# Fitting a nanobody to a transglycosylase SLT domain

A helix-borne tryptophan stands out among the many arginines at this site on a transglycosylase SLT domain-containing protein from an unclassified Phenylobacterium. The binder is a nanobody. Every structure and outcome here is a computed prediction, unconfirmed by experiment.

Target sequence, possibly one domain of the protein: MILDLAAALSLAQACAPQVATETLLAIVQVESGFDTLAIGVNGGSRPGARPSSAHQAAREAERLLRAGANLDLGLGQINSRNLAWLDLSIEDAFDPCRNLAAAGRVLTLNYRRTSRDTGHGQTALSQALSLYNTGDQVRGQHNGYVAKVRAAARAMAPSLTQTLGAPSTANVPSHDVFSGAASLALVFITPDQRETSSLALPEGAGR

Starting nanobody: QVQLQESGGGLVQAGGSLRLSCAASGNTYLTNIIGWYRQAPGKEREFVAAIADDDFTNYADSVKGRFTISRDNAKNTVYLQMNSLKPEDTAVYYCASQGGDYWGQGTQVTVSS

Folding the sequences together gives this model.
């Protein structure tokens, strides 16, 4: 099922309140196009028929995993190898709320790690996004993923501002980019404040 | 790249304790979350416990209350304290990075009845 923006916004606010809604929804747009039943197959062919329900999606994912596939599941494209430590079942990965909460947790952990090294701000956020996609702090910047997420955030900004109804009050956020109000303003005000990637690393772990 | 090395396995009597270590070297961004997994002969690998860089922890139900995961970021080492060991805890124990792309070589734990 493909969520419209209003439904996705409501779920993100309820299920992942620790992450700026605009940032999380930009990731979800790039990862799944808001398809709650998305199944990505790493290093293989995507399944032919789209699942019509969460139950059907879970059965297909289970079949592929028994065959040895490495999968990305649901709205945030949560990797199948991360389900256990995220405390998710395969069926939970196709629940929109639980998937968004897990995606928010992964991003939060990534950002806390990157901000310890580089301080809070757009450099740390770009590294956290890169980790989300590739498991590496720079490869997602070189493969275009971070640019895609920022472009998605910019494209959504008029609709999100209209839907949220709240003006941005933070022009220069505190270094906690994942606080609600500061994170919202940071995403919309600063996507053009890119920092230069200092390293190119080989491809590694996925999201 | 990250290299993960387990140690601390061995033979122990039921009811005993062991402490496993997972030492990480290389790109420590890949150790943001470290998990412990185990595989008994003839069984599939199963999740045991995980710890994040901010000390968030999660445990498999079968080990809750008996096992404690911890980390020392200064030493880039994750620990698994295993108490009240049972014969069904017998397995090769592995540590792994987030996403399961980097694994240690494993350490054998054998619990005699």
């Amino acid at each position: 099922m493909i969520l419209d923006l209003a439904a996705a916004l409501s779920l993100a606010q309820a299920c992942a309140p620790q992450v700026a809604t605009e940032t999380l929804l930009a990731i979800v747009q790039v990862e799944s196009g808001f398809d709650t039943l998305a199944i990505g197959v790493n290093g293989g062919s995507r399944p032919g028929a789209r699942p019509s329900s969460a139950h059907q999606a879970a059965r297909e994912a289970e079949r592929l995993l028994r065959a040895g596939a490495n999968l990305d599941l649901g709205l945030g494209q949560i990797n199948s190898r991360n389900l256990a430590w995220l405390d998710l079942s395969i069926e939970d990965a196709f629940d929109p709320c639980r998937n968004l909460a897990a995606a928010g947790r992964v991003l939060t952990l990534n950002y806390r790690r990157t901000s310890r090294d580089t301080g809070h701000g757009q450099t740390a956020l770009s590294q956290a996004l890169s980790l989300y996609n590739t498991g590496d702090q720079v490869r997602g910047q070189h493969n275009g993923y971070v640019a895609k997420v920022r472009a998605a955030a910019r494209a959504m900004a008029p609709s999100l501002t209209q839907t949220l109804g709240a003006p941005s009050t933070a022009n220069v956020p505190s270094h906690d980019v994942f606080s609600g109000a500061a994170s919202l303003a940071l995403v919309f005000i600063t996507p053009d404040q890119r920092e230069t990637s200092s390293l190119a690393l080989p491809e590694g772990a996925g999201r | 790249q990250v290299q993960l090395q387990e140690s601390g396995g061995g033979l122990v009597q039921a009811g005993g304790s062991l402490r496993l270590s997972c030492a990480a070297s290389g790109n420590t961004y890949l150790t943001n979350i470290i998990g412990w997994y185990r595989q008994a002969p003839g069984k599939e690998r199963e999740f045991v416990a995980a710890i994040a860089d901010d000390d968030f922890t999660n445990y498999a139900d079968s080990v809750k209350g008996r096992f404690t995961i911890s980390r020392d970021n200064a030493k880039n080492t994750v620990y698994l304290q295993m108490n009240s060991l049972k014969p069904e805890d017998t397995a090769v124990y592995y540590c792994a990075s987030q996403g399961g792309d980097y694994w240690g070589q494993g350490t054998q734990v054998t619990v005699s009845s």

Numbering runs sequentially along each chain, without an antibody numbering scheme. Each mutant is made from the incumbent, the best nanobody so far, and compared with it.

## 1. I33L

Is the I33L mutant likely to gain or lose affinity for the target?

It is predicted to lose affinity. In CDR1, the binder's I33 packs against target W85 and L109, whereas the leucine mutant has no reliably modelled pose. Leucine is the same size but branches farther from the backbone, so shape probably matters here. The starting design remains the incumbent.

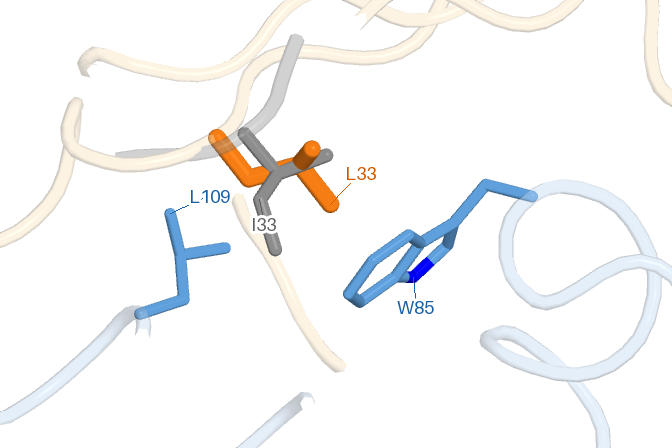
I33L beside target W85 and L109, with the old side chain gray, the new one orange and target residues blue. Throughout, dashed lines are the polar contacts of just the one model drawn; only those that persist from model to model count as bonds in the text.

## 2. D53G and D54K

What's the binding verdict on D53G with D54K?

Unfavorable: much weaker binding is predicted, and the pair is dropped. The binder's CDR2 aspartates form salt bridges, D53 with target R116 and D54 with target R112. The mutant cannot be placed with confidence. Removing both negative charges and adding a positive one plausibly spoils the match to these arginines.

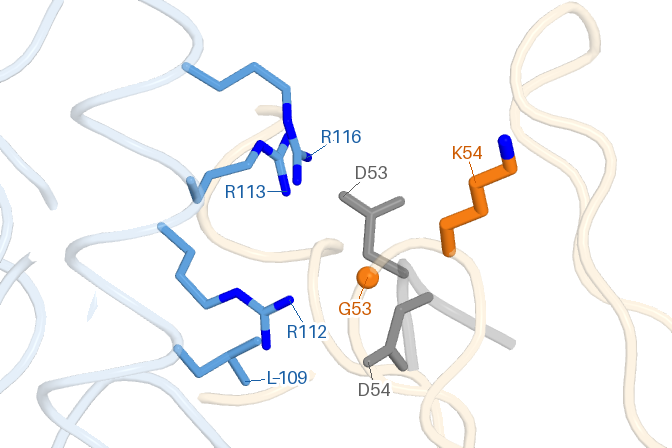
D53G and D54K with target R112, R113 and R116.

## 3. L30A and N58L

Do L30A and N58L together strengthen or weaken the complex?

They are predicted to weaken it greatly and are discarded. The binder's L30 in CDR1 only grazes target G135, while N58 in CDR2 hydrogen bonds to the backbone of target A84 and W85. Leucine's side chain cannot make those bonds, a possible cause, but the mutant's pose is uncertain and neither mutation is tested alone.

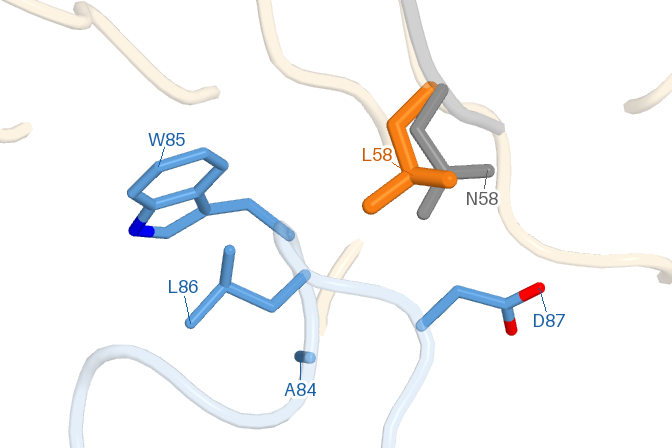
N58L laid onto the earlier design's pose, near target A84, W85 and D87.

## 4. D53G

What is the binding consequence of D53G alone?

Reduced binding is predicted, so the aspartate stays. Glycine gives up the salt bridge to target R116 and may loosen CDR2, and no dependable pose emerges. The loss is smaller than in mutant 2, suggesting that D54K does additional harm there.

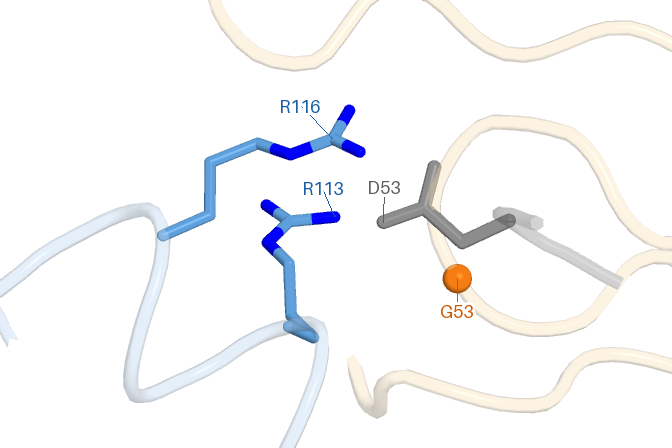
D53G next to target R113 and R116.

## 5. L30Y and G100R

Does L30Y with G100R give tighter, looser or the same binding?

Much looser, by prediction, and neither is kept. In CDR3, the backbone of the binder's G100 hydrogen bonds to target R81. An arginine here could repel R81, while tyrosine adds bulk where L30 brushes target G135. With both changed and the pose unresolved, either could be responsible.

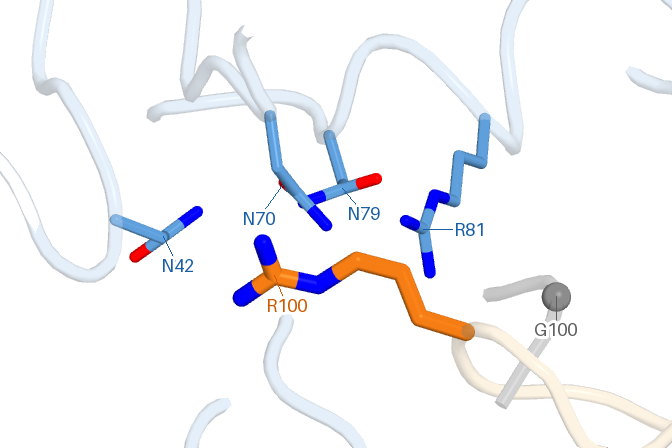
G100R laid onto the earlier design's pose, near target N79 and R81.

## 6. N27Y and D54S

Is the N27Y and D54S mutant likely to gain or lose affinity?

It is expected to lose a great deal and is set aside. The binder's N27 in CDR1 makes only glancing contact with target D136 and Q137, but D54 pairs with target R112. Neutral serine cannot keep that salt bridge, and the mutant finds no convincing pose. This fits a need for negative charge at 54, although the tyrosine may contribute.

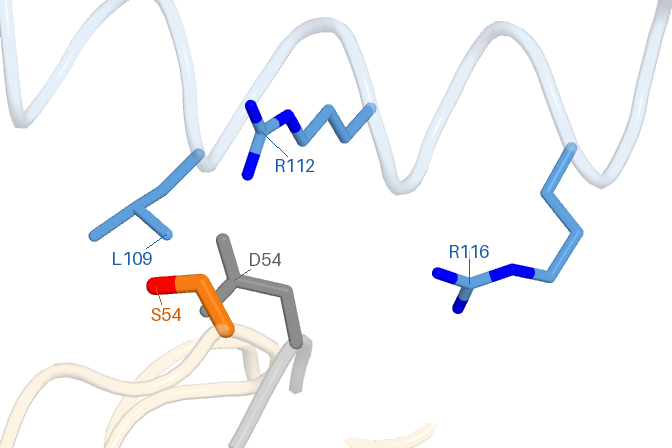
D54S with target L109, R112 and R116.

## 7. N27S and Y29M

What's the verdict on N27S with Y29M?

Unfavorable: predicted binding is far weaker, and the incumbent stands. The binder's Y29 in CDR1 lies against target R113, T114, D117, L131 and Q137, and hydrogen bonds to D117. Methionine has neither its ring nor its hydroxyl. That seems a likelier cause than the change at peripheral N27, but the mutant has no trustworthy pose and the effects are not separated.

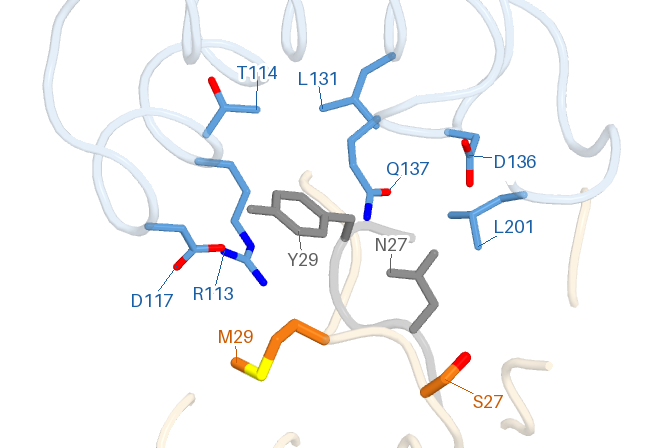
Y29M and N27S laid onto the earlier design's pose, near target R113, D117, L131 and Q137.

## 8. T28S and F56L

Do T28S and F56L strengthen or weaken the complex?

They weaken it sharply in the prediction and are not retained. The binder's T28 in CDR1 hydrogen bonds to target R113, and F56 in CDR2 rests on target R105. Serine keeps a hydroxyl and leucine stays hydrophobic, yet the mutant's placement is uncertain. The contacts do not explain so large a loss.

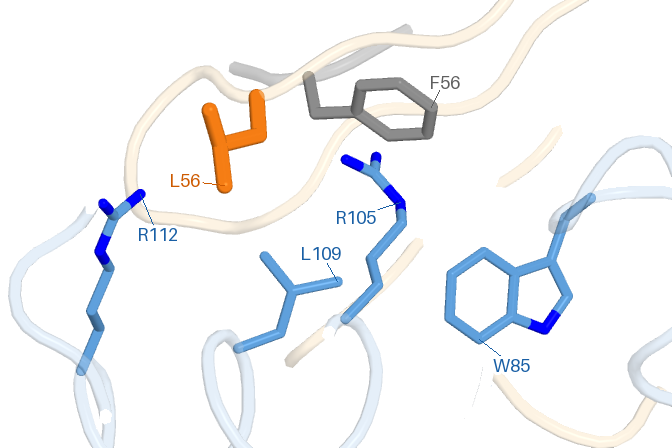
F56L among target W85, R105, L109 and R112.

## 9. I33N and Q98L

What do I33N and Q98L do to binding?

They are predicted to reduce it, so both are dropped. The binder's I33 and its CDR3 residue Q98 both pack on target W85. The mutant makes the first polar and the second nonpolar, and yields no reliable pose. Asparagine may be a poor partner for the tryptophan ring, though its share of the loss is unknown.

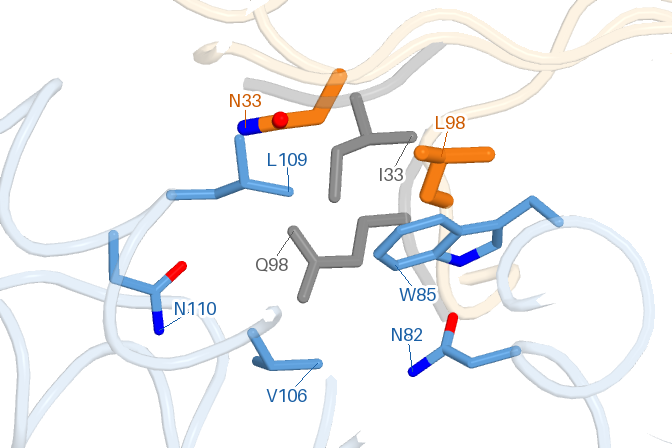
Q98L and I33N laid onto the earlier design's pose, near target W85, L109 and N110.

## 10. I33L and D53N

Is binding tighter, looser or the same with I33L and D53N?

It is computed to be far looser, and the starting design stays. Leucine reshapes the contact with target W85 and L109, while asparagine lacks the charge that pairs with target R116. No pose is well supported. The loss exceeds that of I33L alone, suggesting that an aspartate's shape without its charge is not enough at 53.

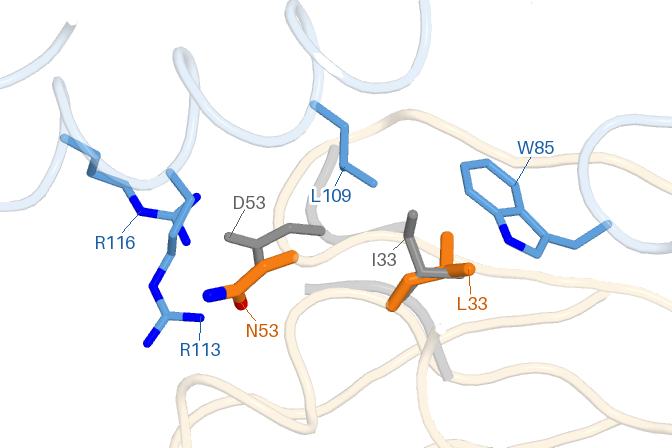
I33L and D53N with target W85, L109, R113 and R116.

## 11. I33V

Is the I33V mutant likely to gain or lose affinity?

It is predicted to gain a great deal and becomes the incumbent. Valine still packs on target W85 but no longer on L109, and the binder's neighboring N32 gains a hydrogen bond to target R113. Valine keeps isoleucine's branch near the backbone with one carbon fewer, which may let CDR1 settle more comfortably.

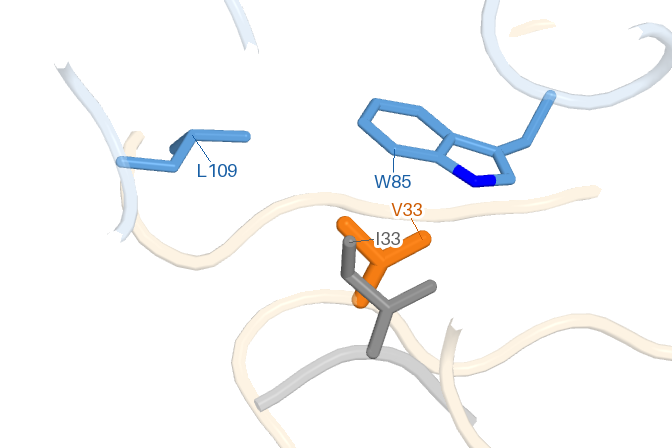
I33V beside target W85 and L109.

## 12. G100E

What's the binding verdict on G100E?

Favorable: stronger binding is predicted, and G100E joins I33V in the incumbent. Glycine's backbone hydrogen bond to target R81 gives way to glutamate packing against that arginine. No salt bridge is modelled, but added contact and a complementary charge nearby may both help.

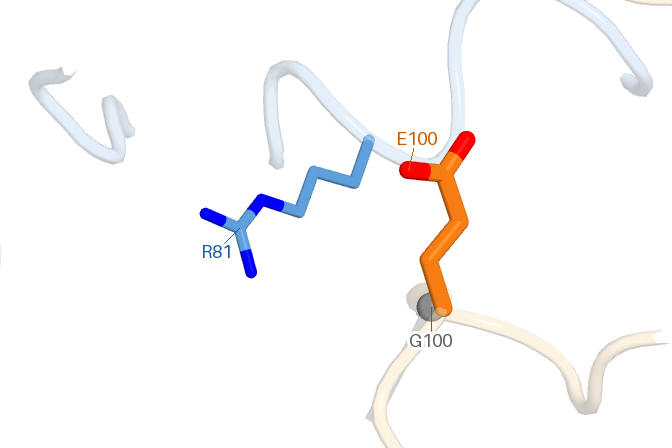
G100E next to target R81.

## 13. V33M

Does V33M strengthen or weaken the complex?

It is predicted to weaken it, so valine stays. Methionine also packs on target W85, and the binder's Y29 even gains packing on target D117, so the contacts alone do not explain the loss. With valine outperforming isoleucine, leucine and methionine, the position appears to prefer a compact side chain.

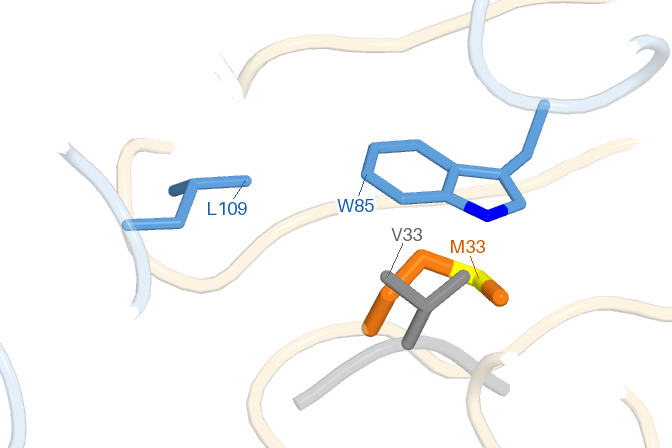
V33M with target W85 and L109.

## 14. Y29R

What is the binding consequence of Y29R?

Binding is expected to fall, and tyrosine is retained. The binder's Y29 packs on target R113, T114, L131 and Q137 and hydrogen bonds to D117. Arginine loses all of this, making only a backbone hydrogen bond to target R113. Although it could in principle pair with target D117, no such bridge appears.

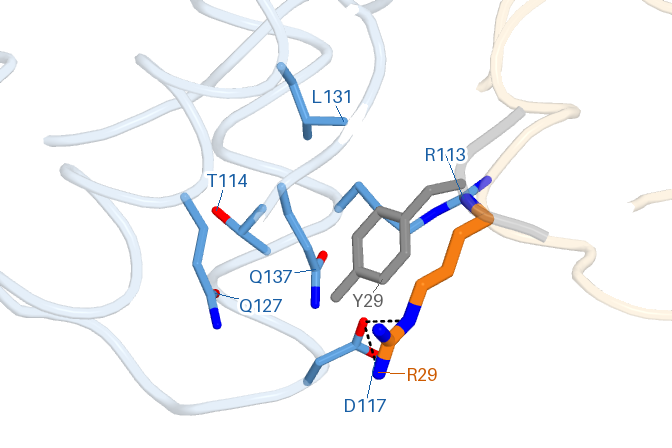
Y29R among target R113, T114, D117, L131 and Q137.

## 15. Y29F

Does Y29F give tighter, looser or the same binding?

Far looser binding is predicted, leaving the incumbent unchanged. Phenylalanine lacks only the hydroxyl, yet the mutant has no credible pose. This points to the hydrogen bond with target D117 as an important anchor. Why arginine, which also loses that bond, costs less is unclear.

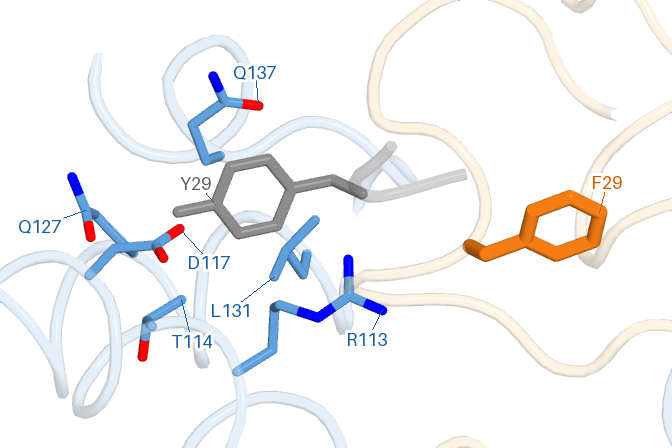
Y29F laid onto the earlier design's pose, near target R113, D117 and L131.

## 16. T28M and N32D

Is the T28M and N32D mutant likely to gain or lose affinity?

It is predicted to lose heavily and is discarded. In the incumbent, T28 bonds through its backbone to target R113, while N32 packs on R113 and hydrogen bonds to it and target N110. Neither replacement holds a stable contact. The binder's L30 gains a backbone bond to target R113, but Y29 loses its bond to target D117 and its packing on T114. CDR1 seems to shift, though neither mutation can be singled out.

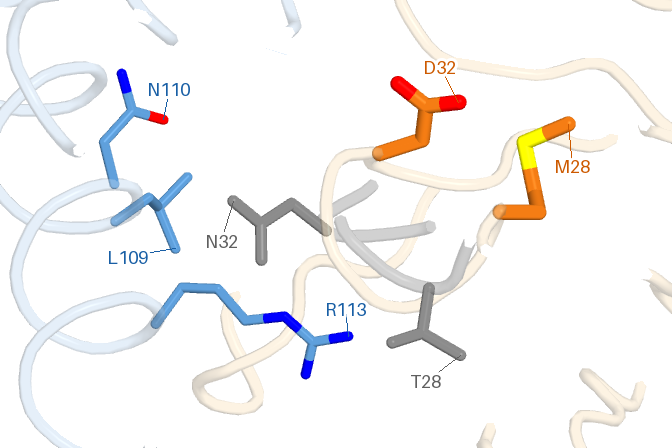
N32D and T28M with target L109, N110 and R113.

## 17. F56I and D101Q

What's the verdict on F56I with D101Q?

Favorable: binding is predicted to strengthen, and both are carried forward. Isoleucine packs on target R105 as phenylalanine does, so a ring seems unnecessary. In CDR3, D101 has by now lost its initial salt bridge to target R81, and glutamine just skims target G135. In CDR1, Y29 gains packing on target D117, L30 settles on target G135, and T31 adds a backbone hydrogen bond to target R113. The benefit may be indirect and cannot be assigned to either mutation.

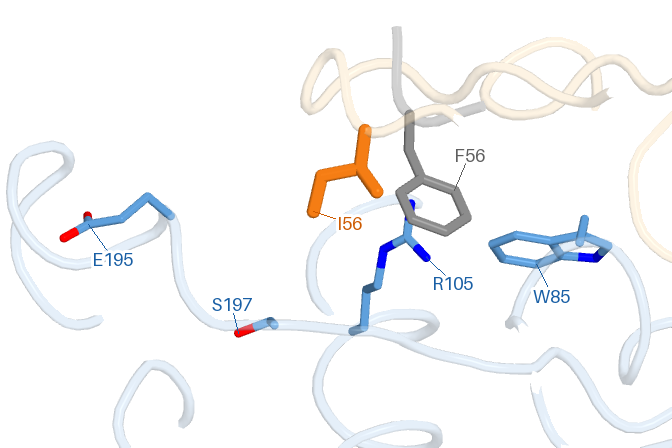
F56I near target W85 and R105.

## What this target wants from a binder

The best design carries I33V, F56I, G100E and D101Q. It has a confidently modelled interface and is predicted to bind far better than the start.

Final nanobody: QVQLQESGGGLVQAGGSLRLSCAASGNTYLTNVIGWYRQAPGKEREFVAAIADDDITNYADSVKGRFTISRDNAKNTVYLQMNSLKPEDTAVYYCASQGEQYWGQGTQVTVSS

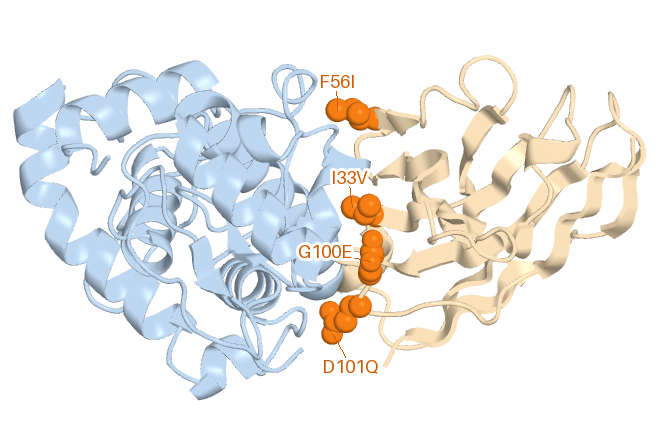
The final complex, with the target pale blue, the binder pale orange and side chains that differ from the start as orange spheres.

The predictions favor a compact hydrophobic residue at binder position 33, with valine the best tried. It packs on target W85 alongside the binder's F47, A50 and Q98. In CDR1, they favor tyrosine at 29, reaching target D117, and keeping N32, which bonds to target N110 and the backbone of L109. N58 also seems worth keeping for its bond to the backbone of target A84, though N32 and N58 are changed only in pairs.

Around the target's arginines, the predictions favor well-placed acids: in the final model, the binder's D53 pairs with R113 and R116, D54 pairs with R105, and E100 lies against R81. Isoleucine at 56 suffices to pack on target R105. Acids do not suit every position, since the mutant containing N32D fares poorly and the one containing D101Q improves.

The predictions argue against larger side chains at 33, replacing Y29, removing the CDR2 negative charges and, less certainly, placing positive charge at 54 or 100.